The starting design is a 68-residue minibinder that lays two helices across its target, a STAS/SEC14 domain-containing protein from Colwellia.

Target: MESHGNYKIELVRNVVHIYPSGGFNEQGVQQLNEEIVKIAPLKIAWALLAHPQDSAGLTPEAVDEIVKFFNYISTLNCVAVGIEVSSTWQGILEKSIVGNVNIPVYINNDLSSFEHLIMQKLDRAK

Starting binder: MSEEERRRRKRELIEEFIEEVDEMVRGTLELAERVGLDDPELIIDLLRQLKRFVRDAMEELIEKLRAV

Predicted complex (target, then binder):
Amino acid sequence: MESHGNYKIELVRNVVHIYPSGGFNEQGVQQLNEEIVKIAPLKIAWALLAHPQDSAGLTPEAVDEIVKFFNYISTLNCVAVGIEVSSTWQGILEKSIVGNVNIPVYINNDLSSFEHLIMQKLDRAK
Amino acid sequence: MSEEERRRRKRELIEEFIEEVDEMVRGTLELAERVGLDDPELIIDLLRQLKRFVRDAMEELIEKLRAV
């Protein structure tokens, strides 16, 4: 019933990597968010890095849930979020997220453009 | 499983597929409108991505129907 979206998740040192695929609705995002919190090192500075596999779609409710979650994990020592996506999705996500989230969210199709910034945030929070 | 239960299960699978596709396609296009996505090339790219989603969902339905 109704949760949509597939994902792989792994922790590498203090960065949680997620590999979402398919289309996500609100319930699919809620399920993924629960798994992120289970694996994240919540007691130390950490970051979230998303590597979506060919975005297929997002509902407005899913995006709203993502914004809520980014603000929630900022209270749990998450210091930055990175999203590696196509220019189409970069435009959509930037307009939804910028000004609505209280930690840095870097959105770009080139990981090398922002990965250093995430590591810098992690180092400063030590 | 009885023949009647099998027919009900197949109908349920088709209805779930229809609901999934409607939610995702309608939702994604509503999101694009909400954020003011106006560039025709970006809209076309988004539509291509939705086409892939529908194709993949349809293939999944086919596999489920074969298993009933």
């Amino acid at each position: 019933m109704e949760s949509h979206g597939n994902y792989k998740i792994e922790l590498v040192r203090n960065v949680v990597h997620i590999y979402p695929s398919g289309g996500f609705n609100e319930q699919g995002v809620q399920q993924l968010n629960e798994e992120i919190v289970k694996i994240a090192p919540l007691k130390i500075a950490w970051a979230l890095l998303a590597h979506p596999q060919d975005s297929a779609g997002l509902t407005p409710e899913a995006v709203d849930e993502i914004v809520k979650f980014f603000n929630y994990i900022s209270t749990l020592n998450c210091v930055a979020v990175g999203i590696e996506v196509s220019s189409t999705w970069q435009g959509i996500l930037e307009k939804s997220i910028v000004g609505n989230v209280n930690i840095p969210v870097y959105i770009n199709n080139d990981l090398s453009s922002f990965e250093h910034l995430i590591m810098q945030k992690l180092d400063r929070a030590k | 499983m009885s023949e009647e239960e099998r027919r009900r299960r197949k109908r349920e699978l088709i209805e779930e597929f229809i609901e999934e596709v409607d939610e995702m396609v309608r939702g994604t296009l509503e999101l694009a409108e909400r954020v003011g996505l106006d560039d025709p090339e970006l809209i076309i790219d988004l539509l291509r991505q939705l086409k892939r989603f529908v194709r993949d969902a349809m293939e999944e339905l086919i596999e489920k129907l074969r298993a009933v």

On helix 1, the binder's Met24 rests against target loops around Phe24 and Gly57, while its Leu31 nestles among the target's Leu58, Pro60, Val63 and Ile92. Helix 2 covers the target's Ala56, Thr88 and Trp89.

All structures and outcomes here are computed, and binding has not been measured. Each variant is compared with the parent sequence, the best design so far. Mutations are always in the binder, and their contact partners belong to the target.

## Variant 1

What do V35M and F53R do, where valine touches the target's Ile92 and Lys95, and phenylalanine its Gly23 and Ala56?

Prediction: They are expected to hurt badly, leaving no reliable binding pose. Arginine may suit the ring's uncharged surroundings poorly, though methionine could also contribute.

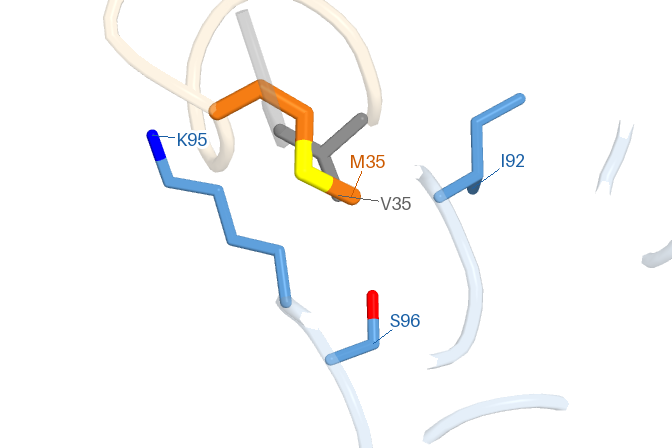
V35M near Ile92 and Lys95, with the old side chain gray, the new one orange and target residues blue. Here and below, any dashes link polar atoms that lie close in one sampled model; the text goes by what most predictions agree on, which may be fewer bonds.

## Variant 2

Binder Gly27 skims target residues 58–60, Leu46 contacts Thr88, Trp89 and Ile92, and Leu50 grazes Ala56. How do G27Q, L46I and L50P fare?

Prediction: This is a far poorer predicted binder, with uncertain placement. Glutamine may crowd the target loop, and proline probably disrupts helix 2.

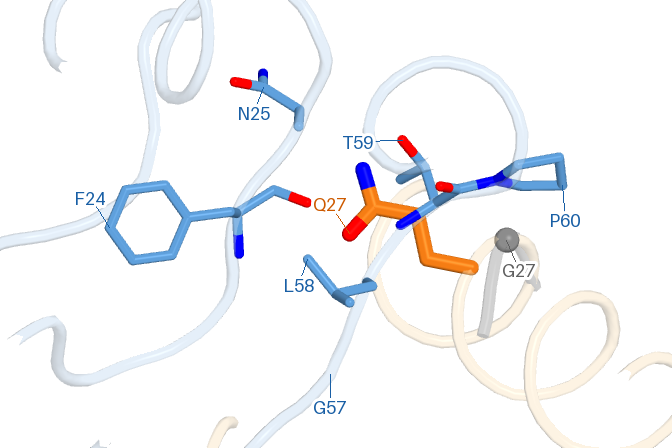
G27Q, overlaid on the parent's pose, near target Leu58, Thr59 and Pro60.

## Variant 3

What if M24R replaces the loop-bound methionine, R34S removes a salt bridge to target Asp64, and L42F enlarges a contact with Thr88?

Prediction: The trio is expected to hurt greatly. No dependable pose emerges, perhaps because it buries one charge and unpairs another.

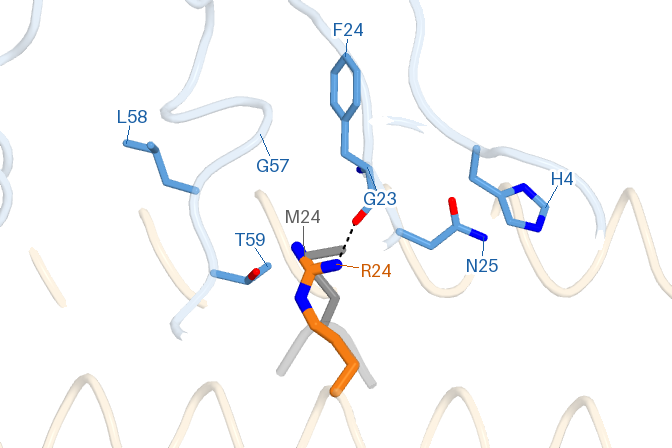
M24R near target Gly23, Phe24 and Gly57.

## Variant 4

Binder Glu30 brushes Pro60, Arg34 touches Pro60 and Asp64, and Leu42 meets Thr88. What comes of E30F, R34H and L42I?

Prediction: The result is a much poorer predicted binder without a settled pose. Histidine is probably too short and too weakly charged to replace arginine's salt bridge.

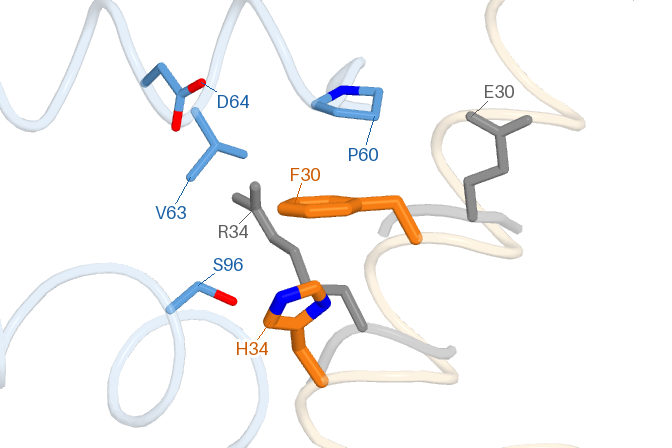
R34H and E30F near target Pro60 and Asp64.

## Variant 5

How about E23N, which shortens a hydrogen-bond partner of target Asn25, with L50Y at the edge of Ala56?

Prediction: These are expected to hurt severely. The pose becomes uncertain; asparagine may fall short of Asn25, and tyrosine may not fit.

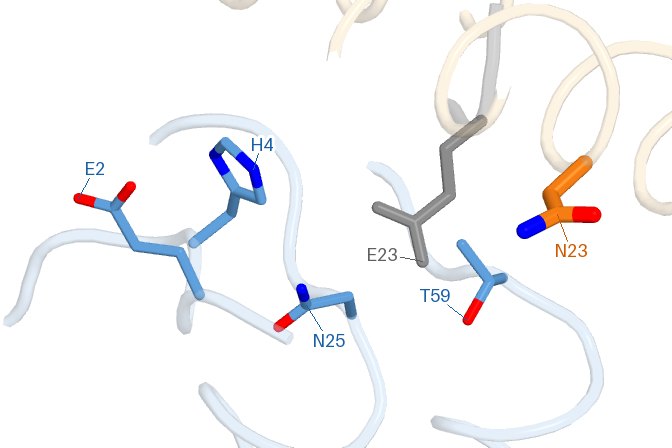
E23N near target His4 and Asn25.

## Variant 6

What follows from V35I beside target Ile92 and Lys95, L50M near Ala56, and D45W and Q49D, which replace hydrogen-bond partners of Thr88 and Trp89?

Prediction: This is a far poorer predicted binder. The Trp89 hydrogen bond survives, but those to Thr88 and Lys95 vanish, as does binder Leu37's contact with Ile92. These losses plausibly contribute.

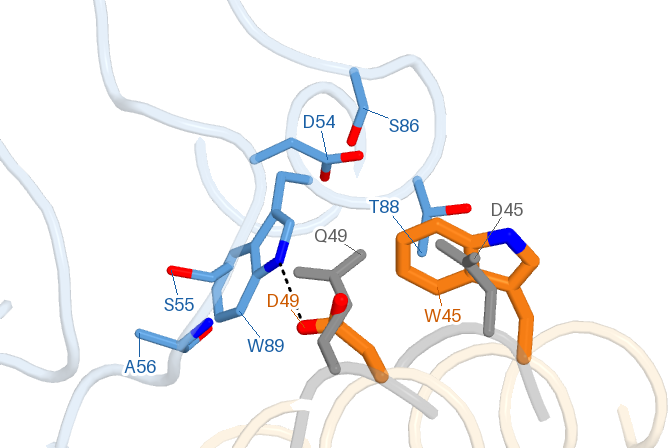
Q49D and D45W near target Thr88 and Trp89.

## Variant 7

E20L and E23K replace hydrogen-bond partners of target His4 and Asn25, while L31Y alters the leucine between Leu58 and Ile92. What happens?

Prediction: They are expected to hurt substantially, and the binder cannot be placed reliably. Tyrosine may be too bulky and polar for that hydrophobic patch.

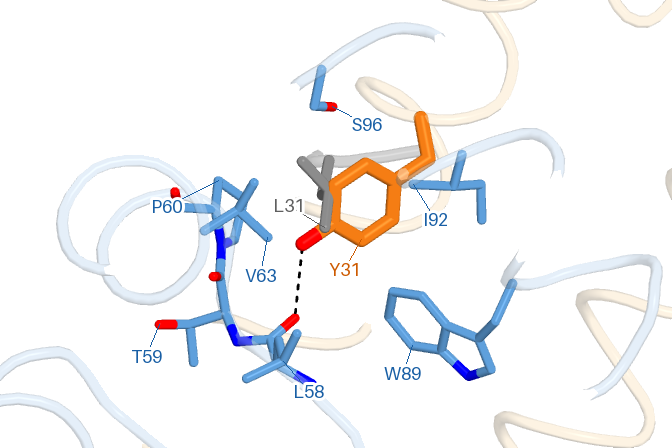
L31Y among target Leu58, Pro60, Val63 and Ile92.

## Variant 8

Binder Arg34 pairs with Asp64, Leu46 leans on Trp89, and Arg52 grazes Asp54. What do R34M, L46T and R52Q bring?

Prediction: They make a much poorer predicted binder with no clear pose. Losing both a salt bridge and hydrophobic bulk is a likely cause.

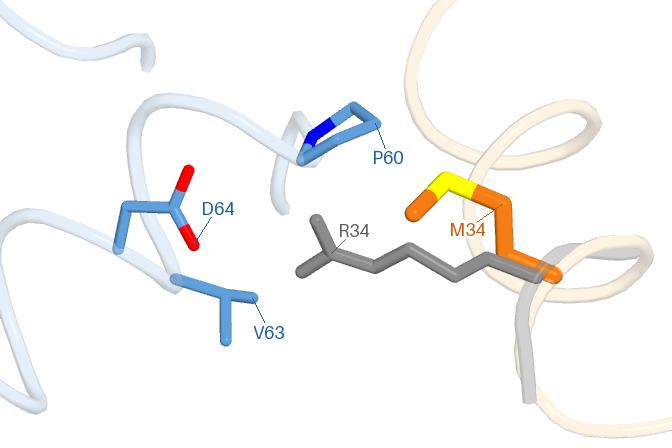
R34M near target Pro60 and Asp64.

## Variant 9

What about D45N and L46F, where aspartate hydrogen-bonds to target Thr88 and leucine lies against Thr88, Trp89 and Ile92?

Prediction: The pair is expected to hurt badly. Placement is unreliable, possibly because the ring crowds Trp89 or neutral asparagine makes a weaker hydrogen bond.

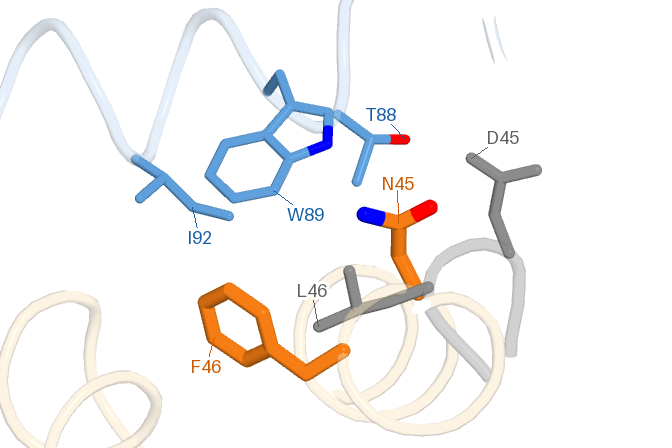
L46F and D45N near target Thr88, Trp89 and Ile92.

## Variant 10

How does helix 1 take E20T at target His4, M24Q against Phe24 and Gly57, E30L near Pro60, and V35L against Ile92 and Lys95?

Prediction: A far poorer predicted binder results. Most contacts persist, but binder Gln24 trades some packing for hydrogen bonds to the Phe24 and Gly57 backbone. That site may prefer a hydrophobic side chain.

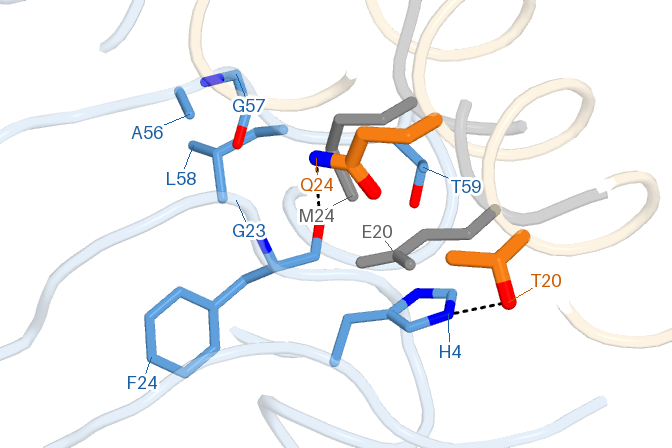
M24Q and E20T near target His4, Phe24 and Gly57.

## Variant 11

Binder Glu20 hydrogen-bonds to His4, Glu30 brushes Pro60, Leu42 touches Thr88, and Lys64 has no lasting contact. What do E20K, E30R, L42I and K64A do?

Prediction: They are expected to help, and this becomes the parent sequence. Arg30 lies against Pro60 and forms a salt bridge with target Glu61. Ile42 keeps the Thr88 contact, while Lys20 and Ala64 lack steady partners. The new bridge is the likeliest reason, though no variant isolates it.

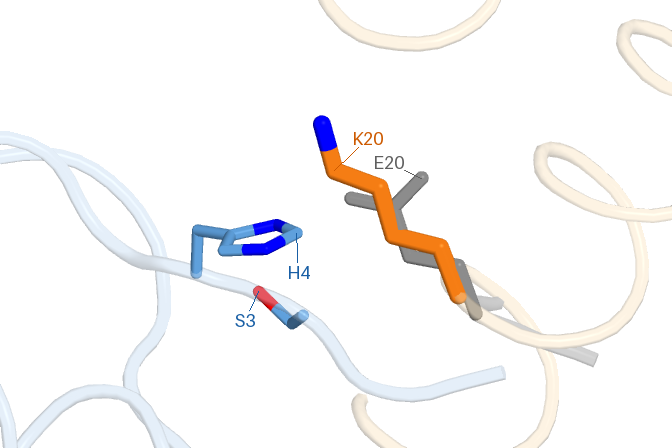
E20K near target Ser3 and His4.

## Variant 12

What if E19W replaces a contact with target Met1, while E23N shortens the hydrogen-bond partner of Asn25?

Prediction: This is a poorer predicted binder. Trp19 settles against target His4, but Asn23 only grazes Asn25, suggesting that glutamate's reach or charge matters.

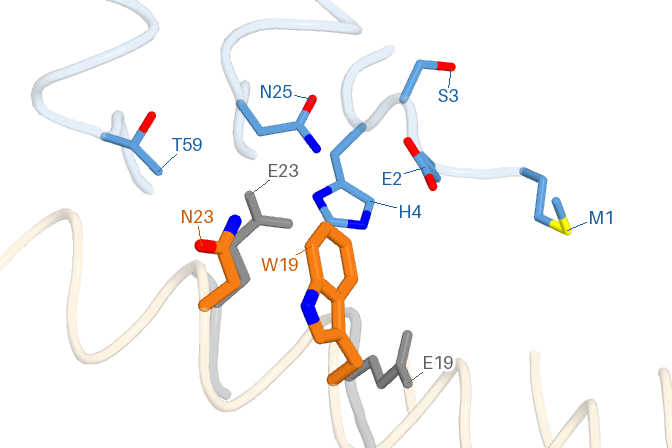
E23N and E19W near target Met1, His4 and Asn25.

## Variant 13

Binder Glu16 has no steady partner, and Leu50 hardly reaches Ala56. How do E16Y and L50I fare?

Prediction: They are expected to make little difference, so the parent sequence stays. Tyr16 touches target Glu2 and hydrogen-bonds to His4, and further contacts appear elsewhere. Why these bring no gain is unclear.

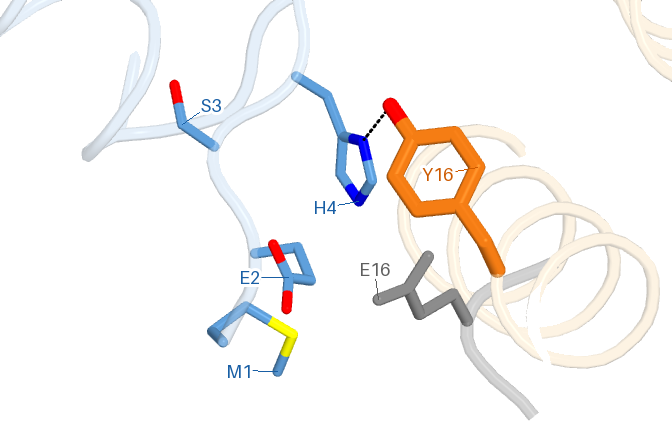
E16Y near target Glu2 and His4.

## Variant 14

What comes of E23D at the hydrogen bond to target Asn25, M24R against Phe24 and Gly57, and R52Y at the fringe of Asp54?

Prediction: This much poorer predicted binder has no trustworthy pose. Aspartate may be too short, and arginine again puts charge where methionine packed.

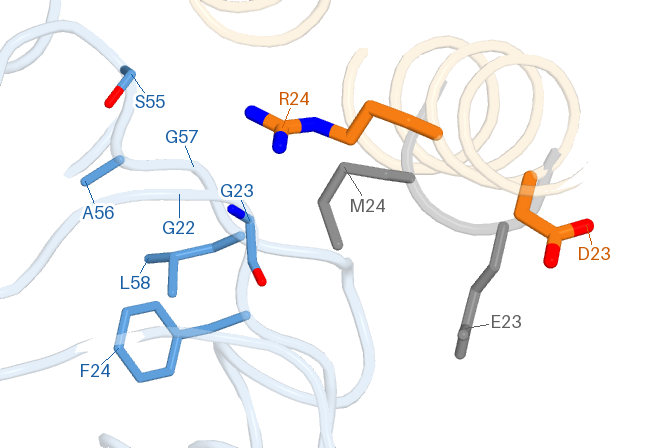
M24R and E23D near target Gly23, Phe24 and Gly57.

## Variant 15

Binder Gln49 hydrogen-bonds to Trp89, and Phe53 covers Gly23 and Ala56. What do Q49R and F53W change?

Prediction: This is a better predicted binder, and both mutations carry forward. Arg49 hydrogen-bonds to target Ser86 and the Ser55 backbone, and Trp53 extends its coverage to Gly22, although binder Met24 loses touch with Thr59. Glycines leave backbone exposed, which may suit a broad ring; arginine's reach could matter as much.

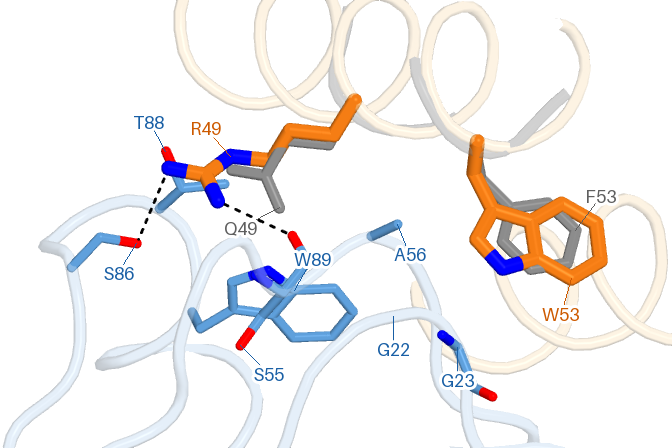
Q49R and F53W near target Gly22, Ser55 and Ser86.

## Variant 16

In this parent sequence, Lys20 touches target His4, Glu23 bonds to Asn25, Met24 meets Phe24, and Arg30 pairs with Glu61. What about K20L, E23K, M24F and R30Y?

Prediction: The set is expected to hurt greatly, leaving the pose unresolved. Giving up the Asn25 and Glu61 interactions could explain it, as could a rigid ring between the loops.

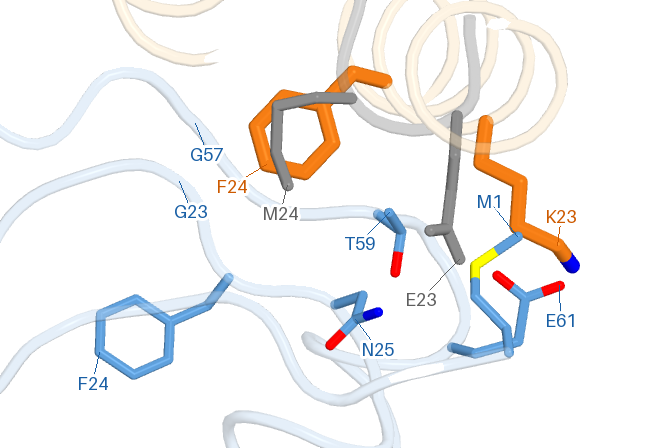
M24F and E23K near target Phe24 and Asn25.

## Variant 17

E23M, T28M and D45H replace hydrogen-bond partners of target Asn25, the Leu58 backbone and Thr88, while L31S alters the leucine beside Val63. What results?

Prediction: The variant is a far poorer predicted binder with no convincing placement. Serine probably leaves a hydrophobic gap, compounding the disturbed hydrogen bonds.

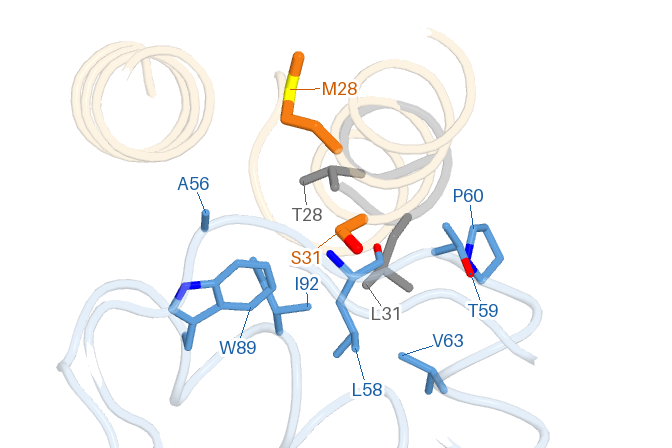
L31S and T28M, overlaid on the parent's pose, near target Leu58, Val63 and Ile92.

## Variant 18

Binder Gly27 skims Thr59, Asp45 bonds to Thr88, and Arg52 now pairs with Asp54. How do G27P, D45L and R52L fare?

Prediction: They are expected to hurt severely, and no reliable pose remains. Proline may kink helix 1, and leucine cannot supply either polar interaction.

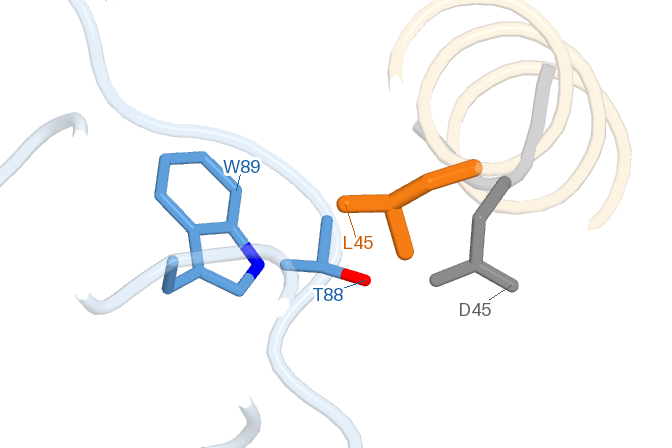
D45L, overlaid on the parent's pose, near target Thr88 and Trp89.

## Variant 19

Binder Glu19 now lacks a steady partner, Met24 touches Gly23, Phe24 and Gly57, and Asp56 sits near the likewise negative Asp54. What do E19N, M24I and D56R do?

Prediction: They are expected to help, and are kept. Asn19 stays free, Ile24 exchanges Gly57 for Asn25, and Arg56 forms a salt bridge with Asp54. Binder Arg49 also gains contact with Trp89. Turning repulsion into attraction is a plausible reason, though the mutations are only tested together.

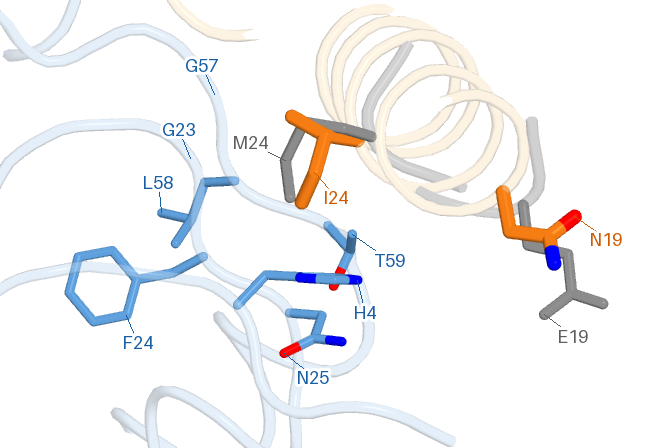
M24I and E19N near target Gly23, Phe24 and Asn25.

## What this target wants

Variant 19 is the best overall, and a far better predicted binder than the start. It carries E19N, E20K, M24I, E30R, L42I, Q49R, F53W, D56R and K64A.

Final binder: MSEEERRRRKRELIEEFINKVDEIVRGTLRLAERVGLDDPEIIIDLLRRLKRWVRRAMEELIEALRAV

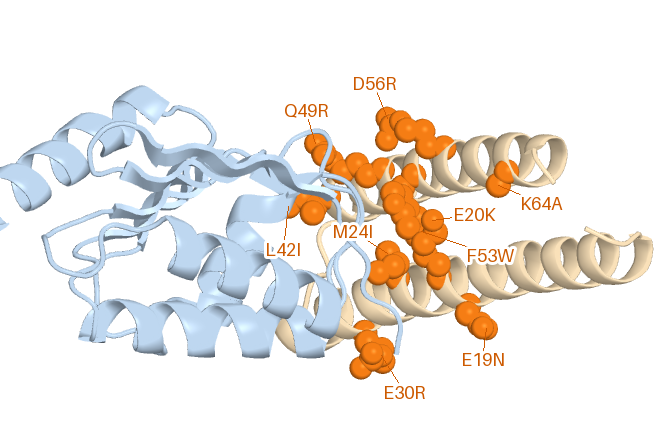
The final complex, with the target pale blue, the binder pale orange and side chains that differ from the start as orange spheres.

The predictions favor a hydrophobic center on the binder: Ile or Met at 24, aliphatic side chains at 31, 35, 42 and 46, and a broad aromatic at 53. Around it, they favor hydrogen bonds from binder Glu23, Thr28, Asp45 and Arg49. Arginines suit the target's acidic residues, with binder position 30 facing Glu61, 34 facing Asp64, and 52 and 56 facing Asp54.

They disfavor proline within the helices, polar or charged residues at 24, shortening Glu23, reshaping Leu31 or Leu46, and giving up salt bridges. Because every variant combines mutations, each single-position preference remains an inference.